# Editing a minibinder against an Anaeromyxobacter response regulator receiver protein

The surface this binder covered was mostly one helix of the target, a response regulator receiver protein from Anaeromyxobacter, along with a neighbouring loop and the start of another helix. It mixed acidic side chains with nonpolar and aromatic patches.

Target sequence: MALTPVHVLPLTSTSRPRASREPCCVLVIEDDPDIREALAEALGYEGYDVLLAENGQEGLDVLREHSRPHVILLDLLMPVMSGWQFRQEQLADPALAGIPVVVVSASPPGDARPDRYLPKPFSIDDLLCAVAELSEPLRQRC

Starting binder, 73 residues: SEKAEELRRRLGLSDEEFQLFRDFLKAFVKAMIRGVMDEEMRRLKRRVDEAAEAEDSEEFKAAQREFIERYER

Here is the predicted structure of the unmutated complex.
């Protein structure tokens, strides 16, 4: 058993949304703890694994510890390191630049150049659709 | 998901009752993002959480319905 990853049998793996069989992991970078917790709860019940960060620097730390989410959900207006600064750092790193980003913000994304933009306040249905489209390697769009 | 299926099993939720829970989560997230959670809604959210822990399916449903109704108001 050496090498079998303890298999994380808590690994999720199965009853995913129809979209795909692979477990999808979302990194949520949001400084409001109430919003961050509500999003984590809703995404978790939809079958996503969720990683959390409260500012851009913590988001980069998570990414560099070899946790690679399938999608990043990024708020732009944050203390410590803004979402624009996070995005700049992400795009400058070839190992991270390919991870799709959904920007959720009251402000237009500008130079953050997201793969999707959801202005606040956004519906959870629109968020889930965006995450599913970007985390699924295939299926194009909904 | 495994989390969702565990909840359904522990509380004995039908498909319709689980859909109510999904609708509740959607309302909860919307209320948080819009900044319109008042004291009653926070109390109702705690009632939902406590009912789930207690495996009290009648209270679980009642608190969710009350939350959704208040949000839609």
């Amino acid at each position: 058993m050496a090498l079998t990853p303890v298999h994380v049998l808590p690994l999720t793996s199965t009853s995913r949304p129809r979209a795909s069989r692979e477990p999808c992991c979302v990194l949520v970078i949001e400084d409001d703890p109430d919003i961050r917790e509500a999003l984590a709860e809703a995404l978790g019940y939809e079958g996503y694994d969720v990683l959390l960060a409260e500012n851009g620097q913590e988001g980069l730390d998570v990414l560099r510890e070899h946790s690679r989410p399938h999608v990043i959900l990024l708020d732009l207006l944050m203390p410590v390191m803004s979402g624009w600064q996070f995005r700049q750092e992400q795009l400058a790193d070839p190992a991270l630049a390919g991870i799709p980003v959904v920007v959720v913000s009251a402000s237009p994304p500008g130079d953050a150049r997201p793969d999707r933009y959801l202005p606040k306040p956004f519906s959870i249905d629109d968020l889930l659709c965006a995450v599913a489209e970007l985390s699924e390697p295939l299926r194009q769009r909904c | 998901s495994e989390k969702a299926e565990e909840l359904r099993r522990r509380l004995g939720l039908s498909d319709e009752e689980f859909q109510l829970f999904r609708d509740f989560l959607k309302a909860f997230v919307k209320a948080m993002i819009r900044g319109v959670m008042d004291e009653e809604m926070r109390r109702l959210k705690r009632r939902v959480d406590e009912a789930a822990e207690a495996e009290d399916s009648e209270e679980f449903k009642a608190a969710q319905r009350e939350f959704i109704e208040r949000y839609e108001r």

All structures and binding effects here came from computation, not experiment. Each variant was made from the running best and compared with it. Edited residues belong to the binder, and their partners to the target.

## 1. A4G, L7R, I33Y

Ala4 grazed target Tyr45, Leu7 packed against it, and Ile33 rested on target Pro121 and Phe122. The variant was expected to be a weaker binder and was dropped. It had no reliable pose, so contacts could not explain why.

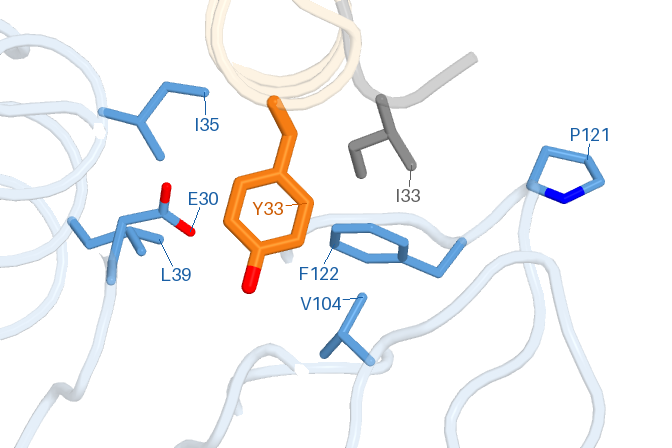
I33Y near target Ile35, Pro121 and Phe122, with the old side chain gray, the new one orange and target residues blue. Only one of the repeated predictions is pictured each time, with dashes for its possible hydrogen bonds; the description keeps to bonds found in a majority of the models.

## 2. K3R, I33Q

Lys3 lay against target Tyr45, and Ile33 against Pro121 and Phe122. This pair was expected to give a much stronger binder and became the running best. Both positions kept their partners, and Gln33 added a hydrogen bond to the Phe122 backbone. Satisfying a backbone polar group plausibly helped, though Arg3 may have contributed.

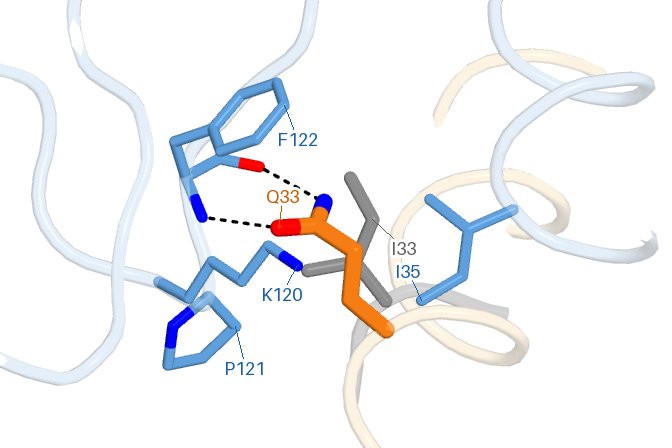
I33Q beside target Pro121 and Phe122.

## 3. F21L, R34L, R42Y

Phe21 packed on target Tyr45, Arg34 touched Pro121, and Arg42 formed a salt bridge with Asp34. A much weaker binder was expected, and the edits were discarded. The leucines retained their partners, but Tyr42 only brushed Asp34 and the pose shifted. Losing a charge pair and an aromatic contact could both have hurt.

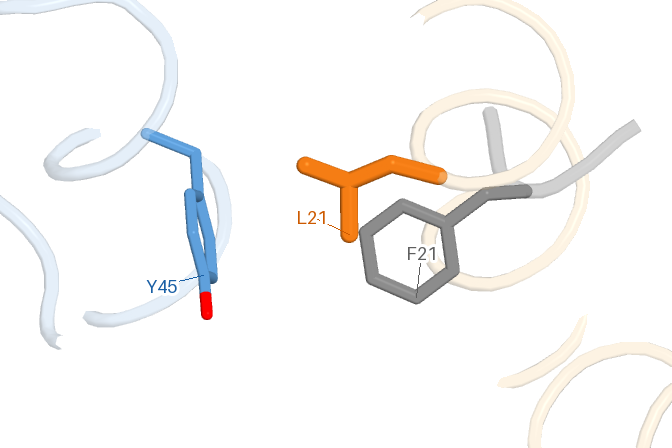
F21L beside target Tyr45.

## 4. S14T, K30M, M32A

Ser14 had no steady partner, Lys30 lay on target Pro121 and Phe122, and Met32 on Asp34 and Ile35. The result was expected to be a stronger binder, so all three carried forward. Thr14 stayed off the interface, Met30 held Pro121, and Ala32 kept both partners. A smaller residue at 32 may have let the binder reseat, bringing its Met37 onto target Asp34.

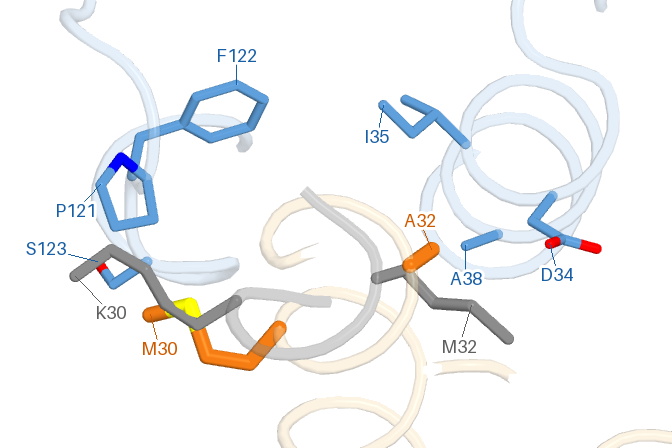
M32A and K30M near target Asp34, Ile35, Pro121 and Phe122.

## 5. E2V, A4V

Glu2 made no lasting contact, and Ala4 skimmed target Tyr45. This variant, expected to be a weaker binder, was set aside. The pose moved, Val2 found no partner and Val4 grazed target Glu46, which did little to explain the loss.

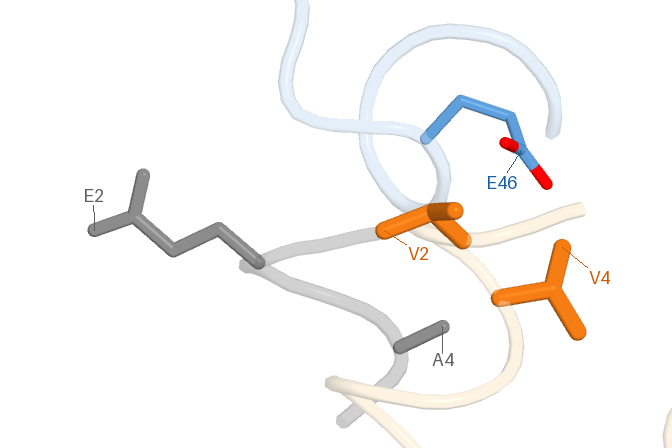
A4V and E2V with target Glu46, the old binder laid onto the new pose.

## 6. E5M, V29Q

Glu5 had no steady partner, while Val29 packed on target Ala38. Predicted binding was about unchanged, and the running best stayed. Met5 remained off the interface and Gln29 leaned on target Ile124 instead, perhaps an even trade.

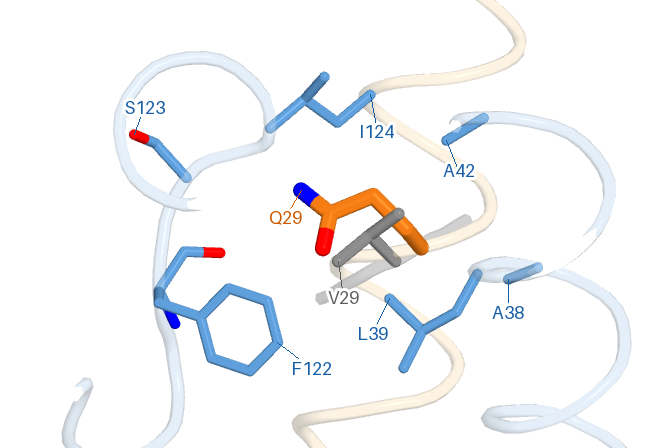
V29Q among target Ala38, Leu39 and Ile124.

## 7. F18Y, F28R

Phe18 lacked a steady contact, and Phe28 lay on target Glu37 and Ala38. Together the edits were expected to make a stronger binder, and both were kept. Arg28 still packed on Ala38 while bridging to Glu37 and Glu41, and Tyr18 grazed Tyr45 in an adjusted pose. A cation probably suited this acidic stretch better than a ring, although the edits were not tested separately.

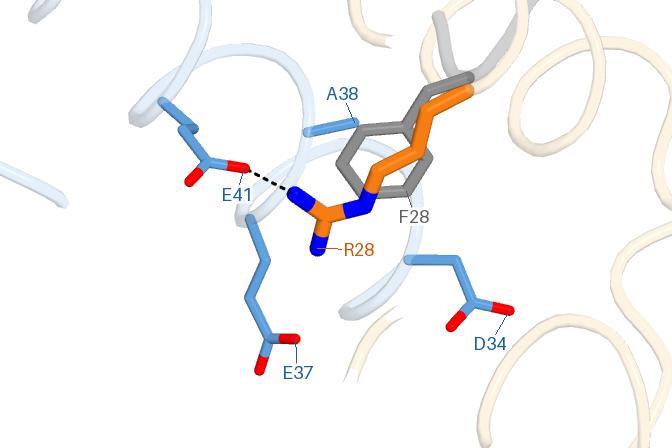
F28R with target Glu37, Ala38 and Glu41.

## 8. F21R, L25Y, A32E

Phe21 and Leu25 both packed on target Tyr45, Leu25 also on Glu41, and Ala32 on Asp34 and Ile35. The expectation was a far weaker binder, and nothing was kept. In a shifted pose, Arg21 reached target Leu3, but Tyr25 lost Glu41 and Glu32 sat close to Asp34. Charge repulsion and disturbed packing were plausible causes.

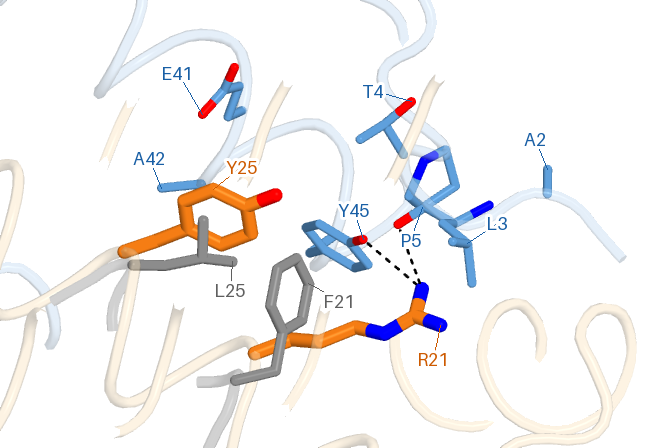
L25Y and F21R near target Leu3, Glu41 and Tyr45.

## 9. L7S, F21I, D49I

Leu7 and Phe21 rested against target Tyr45, and Asp49 sat near the like-charged Glu41. The variant was rejected as an expected much weaker binder. Ile21 still touched Tyr45, but Ser7 hardly did, and Ile49 only grazed target Glu37. Thinner packing around the tyrosine probably outweighed any relief from repulsion.

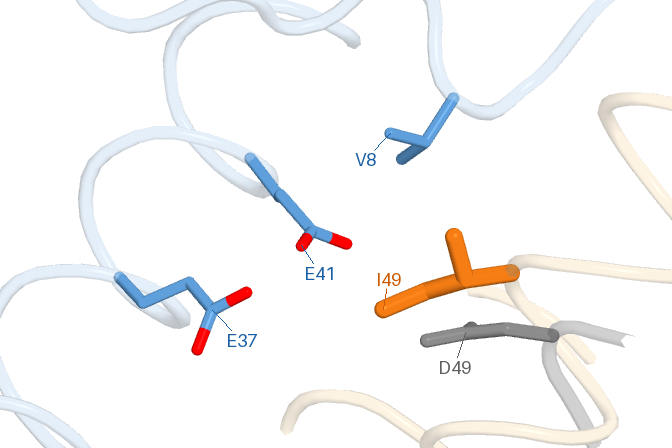
D49I near target Glu37 and Glu41.

## 10. A4G, Y18F, Q33E

Ala4 and Tyr18 brushed target Tyr45, while Gln33 packed on Ile35, Pro121 and Phe122 and bonded to the Phe122 backbone. These edits were expected to yield a far weaker binder and were dropped. Glu33 kept the hydrogen bond but traded Ile35 for Lys120, and Phe18 lost its light contact. Partly burying a charge may have been costly, and Gly4 may have loosened the first helix.

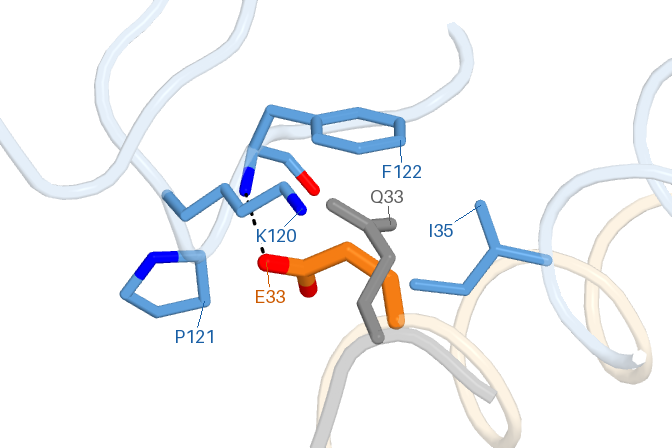
Q33E among target Ile35, Lys120, Pro121 and Phe122.

## 11. L25A, K45E

Leu25 packed on target Glu41 and Tyr45, and the binder's Lys45 paired with Glu41. A much weaker binder was expected, leaving the running best in place. Ala25 only skimmed target Ala42, and Glu45 had no steady partner. The likely cost was a packing gap plus a lost salt bridge.

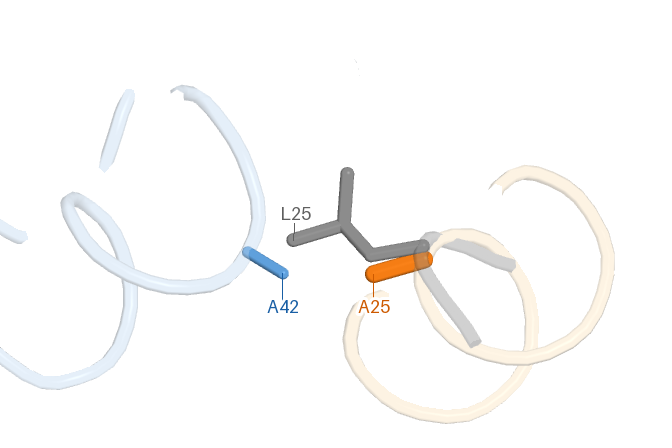
L25A near target Ala42, the old binder laid onto the new pose.

## 12. R3T, R34A

Arg3 lay against target Tyr45, and Arg34 by now only grazed Pro121. The variant was expected to bind about as well as the running best and did not replace it. Thr3 made only light contacts and Ala34 no steady ones, but the binder's Ala4 moved in to pack and hydrogen-bond with Tyr45, possibly compensating.

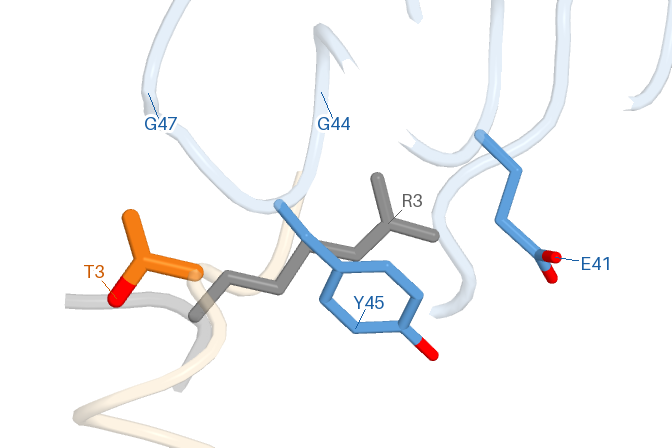
R3T near target Gly44, Tyr45 and Gly47.

## 13. R22K, A32K

Arg22 formed a salt bridge with target Glu46, and Ala32 sat on Asp34 and Ile35. Expected to be a far weaker binder, this variant was discarded. Lys22 lost its partner, while Lys32 bridged to target Asp32 and Asp34. The long side chain may have displaced the helix, since binder Leu25 left Tyr45 and Val29 left Ala38 and Leu39.

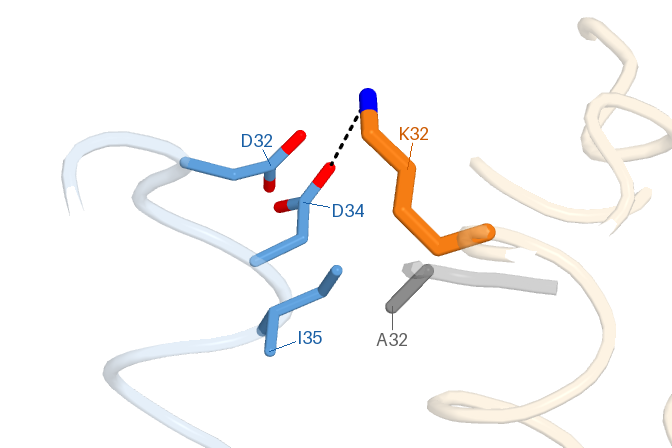
A32K beside target Asp32, Asp34 and Ile35.

## 14. R28L, Q33A

Arg28 bridged to target Glu37 and Glu41, and Gln33 bonded to the Phe122 backbone. The pair was expected to make a much weaker binder and was not kept. Leu28 packed only on Ala38, and Ala33 only on Phe122. Removing polar anchors at both sites probably explained the drop.

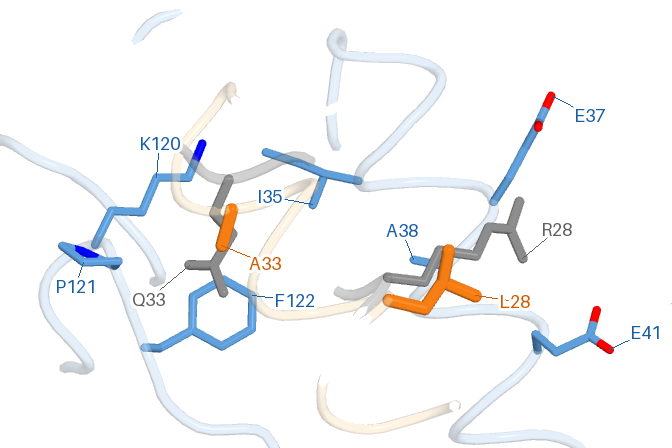
Q33A and R28L with target Glu37, Ala38, Glu41 and Phe122.

## 15. L7W, L25A

Both leucines packed on target Tyr45, and Leu25 also on Glu41. The expected result was a far weaker binder, so both leucines stayed. In a different pose, Trp7 spread across target Pro17, Tyr45, Glu46 and Gly47, while Ala25 merely brushed Ala42. The larger ring apparently could not replace the central packing.

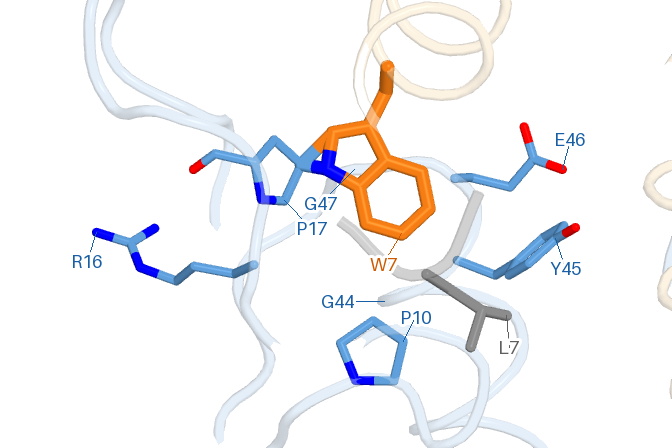
L7W near target Pro17, Tyr45, Glu46 and Gly47, the old binder laid onto the new pose.

## 16. Q33I, R42H

Gln33 hydrogen-bonded to the backbone of target Phe122, and Arg42 paired with Asp34. This variant was expected to be a weaker binder and was dropped. Ile33 packed broadly but could not make the side-chain hydrogen bond, and His42 offered a hydrogen bond in place of a salt bridge. Either loss could have mattered.

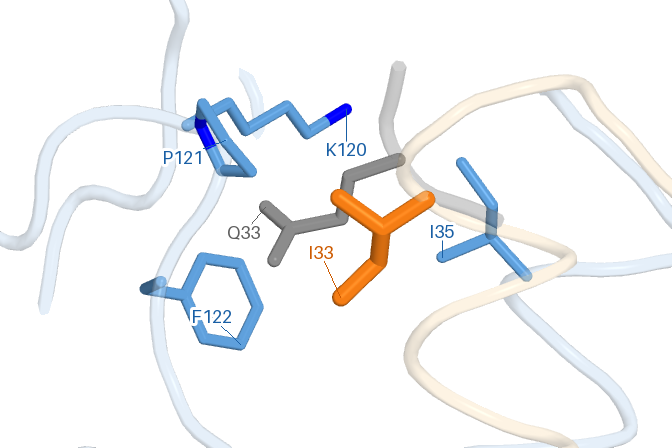
Q33I among target Ile35, Lys120, Pro121 and Phe122.

## 17. R22K, L25D

Arg22 paired with target Glu46, and Leu25 covered Glu41 and Tyr45. A far weaker binder was expected, and neither edit survived. Lys22 had no steady contact, Asp25 touched only target Ala42, and binder Leu7 came off Tyr45. A short carboxylate was probably ill suited to a packing site flanked by acids.

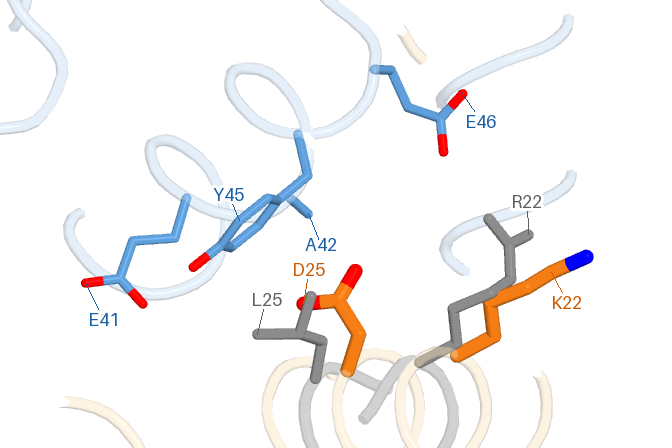
L25D and R22K near target Glu41, Ala42, Tyr45 and Glu46.

## 18. A4W, A32R, M37N

Ala4 grazed target Tyr45, Ala32 sat on Asp34 and Ile35, and Met37 on Asp34. The combination was expected to be a much weaker binder and was rejected. Trp4 reached Tyr45 and Arg32 bridged to target Asp32 and Asp34, but Asn37 lost contact, and binder Ser1, Arg3 and Leu7 all left Tyr45. The added bulk may have forced this shift.

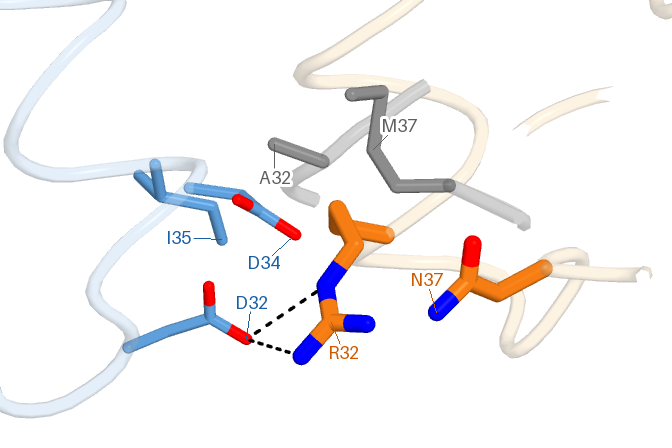
A32R and M37N near target Asp32, Asp34 and Ile35.

## 19. S1Y, R42H

Ser1 hydrogen-bonded to the backbone of target Tyr45, and Arg42 paired with Asp34. This variant was expected to be a far weaker binder, so the running best stood. Tyr1 lay on target Ala40, Glu41 and Gly44, His42 made only a hydrogen bond, and binder Leu25 lost Glu41. The shifted pose and missing salt bridge were both possible causes.

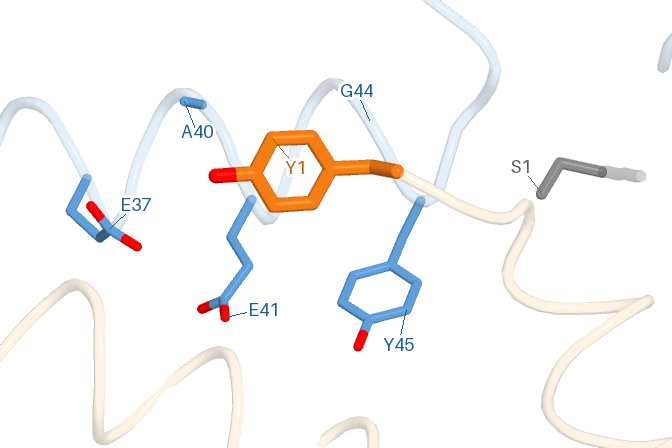
S1Y near target Ala40, Glu41 and Gly44, the old binder laid onto the new pose.

## The best design

The best overall was variant 7, carrying K3R, S14T, F18Y, F28R, K30M, M32A and I33Q. It had a confidently modelled interface and was expected to be a much stronger binder than the start.

Final sequence: SERAEELRRRLGLTDEEYQLFRDFLKARVMAAQRGVMDEEMRRLKRRVDEAAEAEDSEEFKAAQREFIERYER

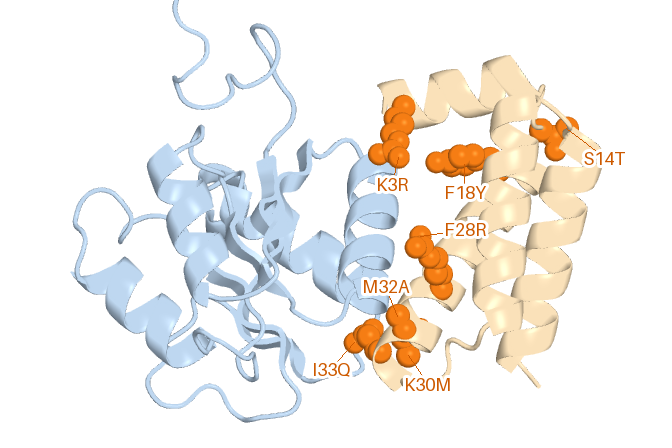
The final complex, with the target pale blue, the binder pale orange and side chains that differ from the start as orange spheres.

## What this target wants

Every variant combined edits, so these preferences were inferred from patterns. The predictions favored nonpolar packing around target Tyr45 by binder Leu7, Phe21 and Leu25. Every variant that replaced one of them, with a larger, smaller or charged residue, was expected to bind more weakly.

Along the acidic helix, they favored well-placed cations: binder Arg28 for target Glu37 and Glu41, Lys45 for Glu41, and Arg42 for Asp34. Binder Arg22 and Lys26 also paired with target Glu46 and Asp125, though the first bridge came and went and the second was never tested. At the target's Pro121 and Phe122 loop, the preferred residue was a neutral Gln33, able both to pack and to bond to the backbone. Binder positions 3, 29 and 34 looked more tolerant.

The predictions argued against acids at binder positions 25, 32, 33 and 45, and against long charged side chains at 32, where alanine fared best. Even new salt bridges from that position came with much weaker predicted binding, as packing on target Tyr45 was lost.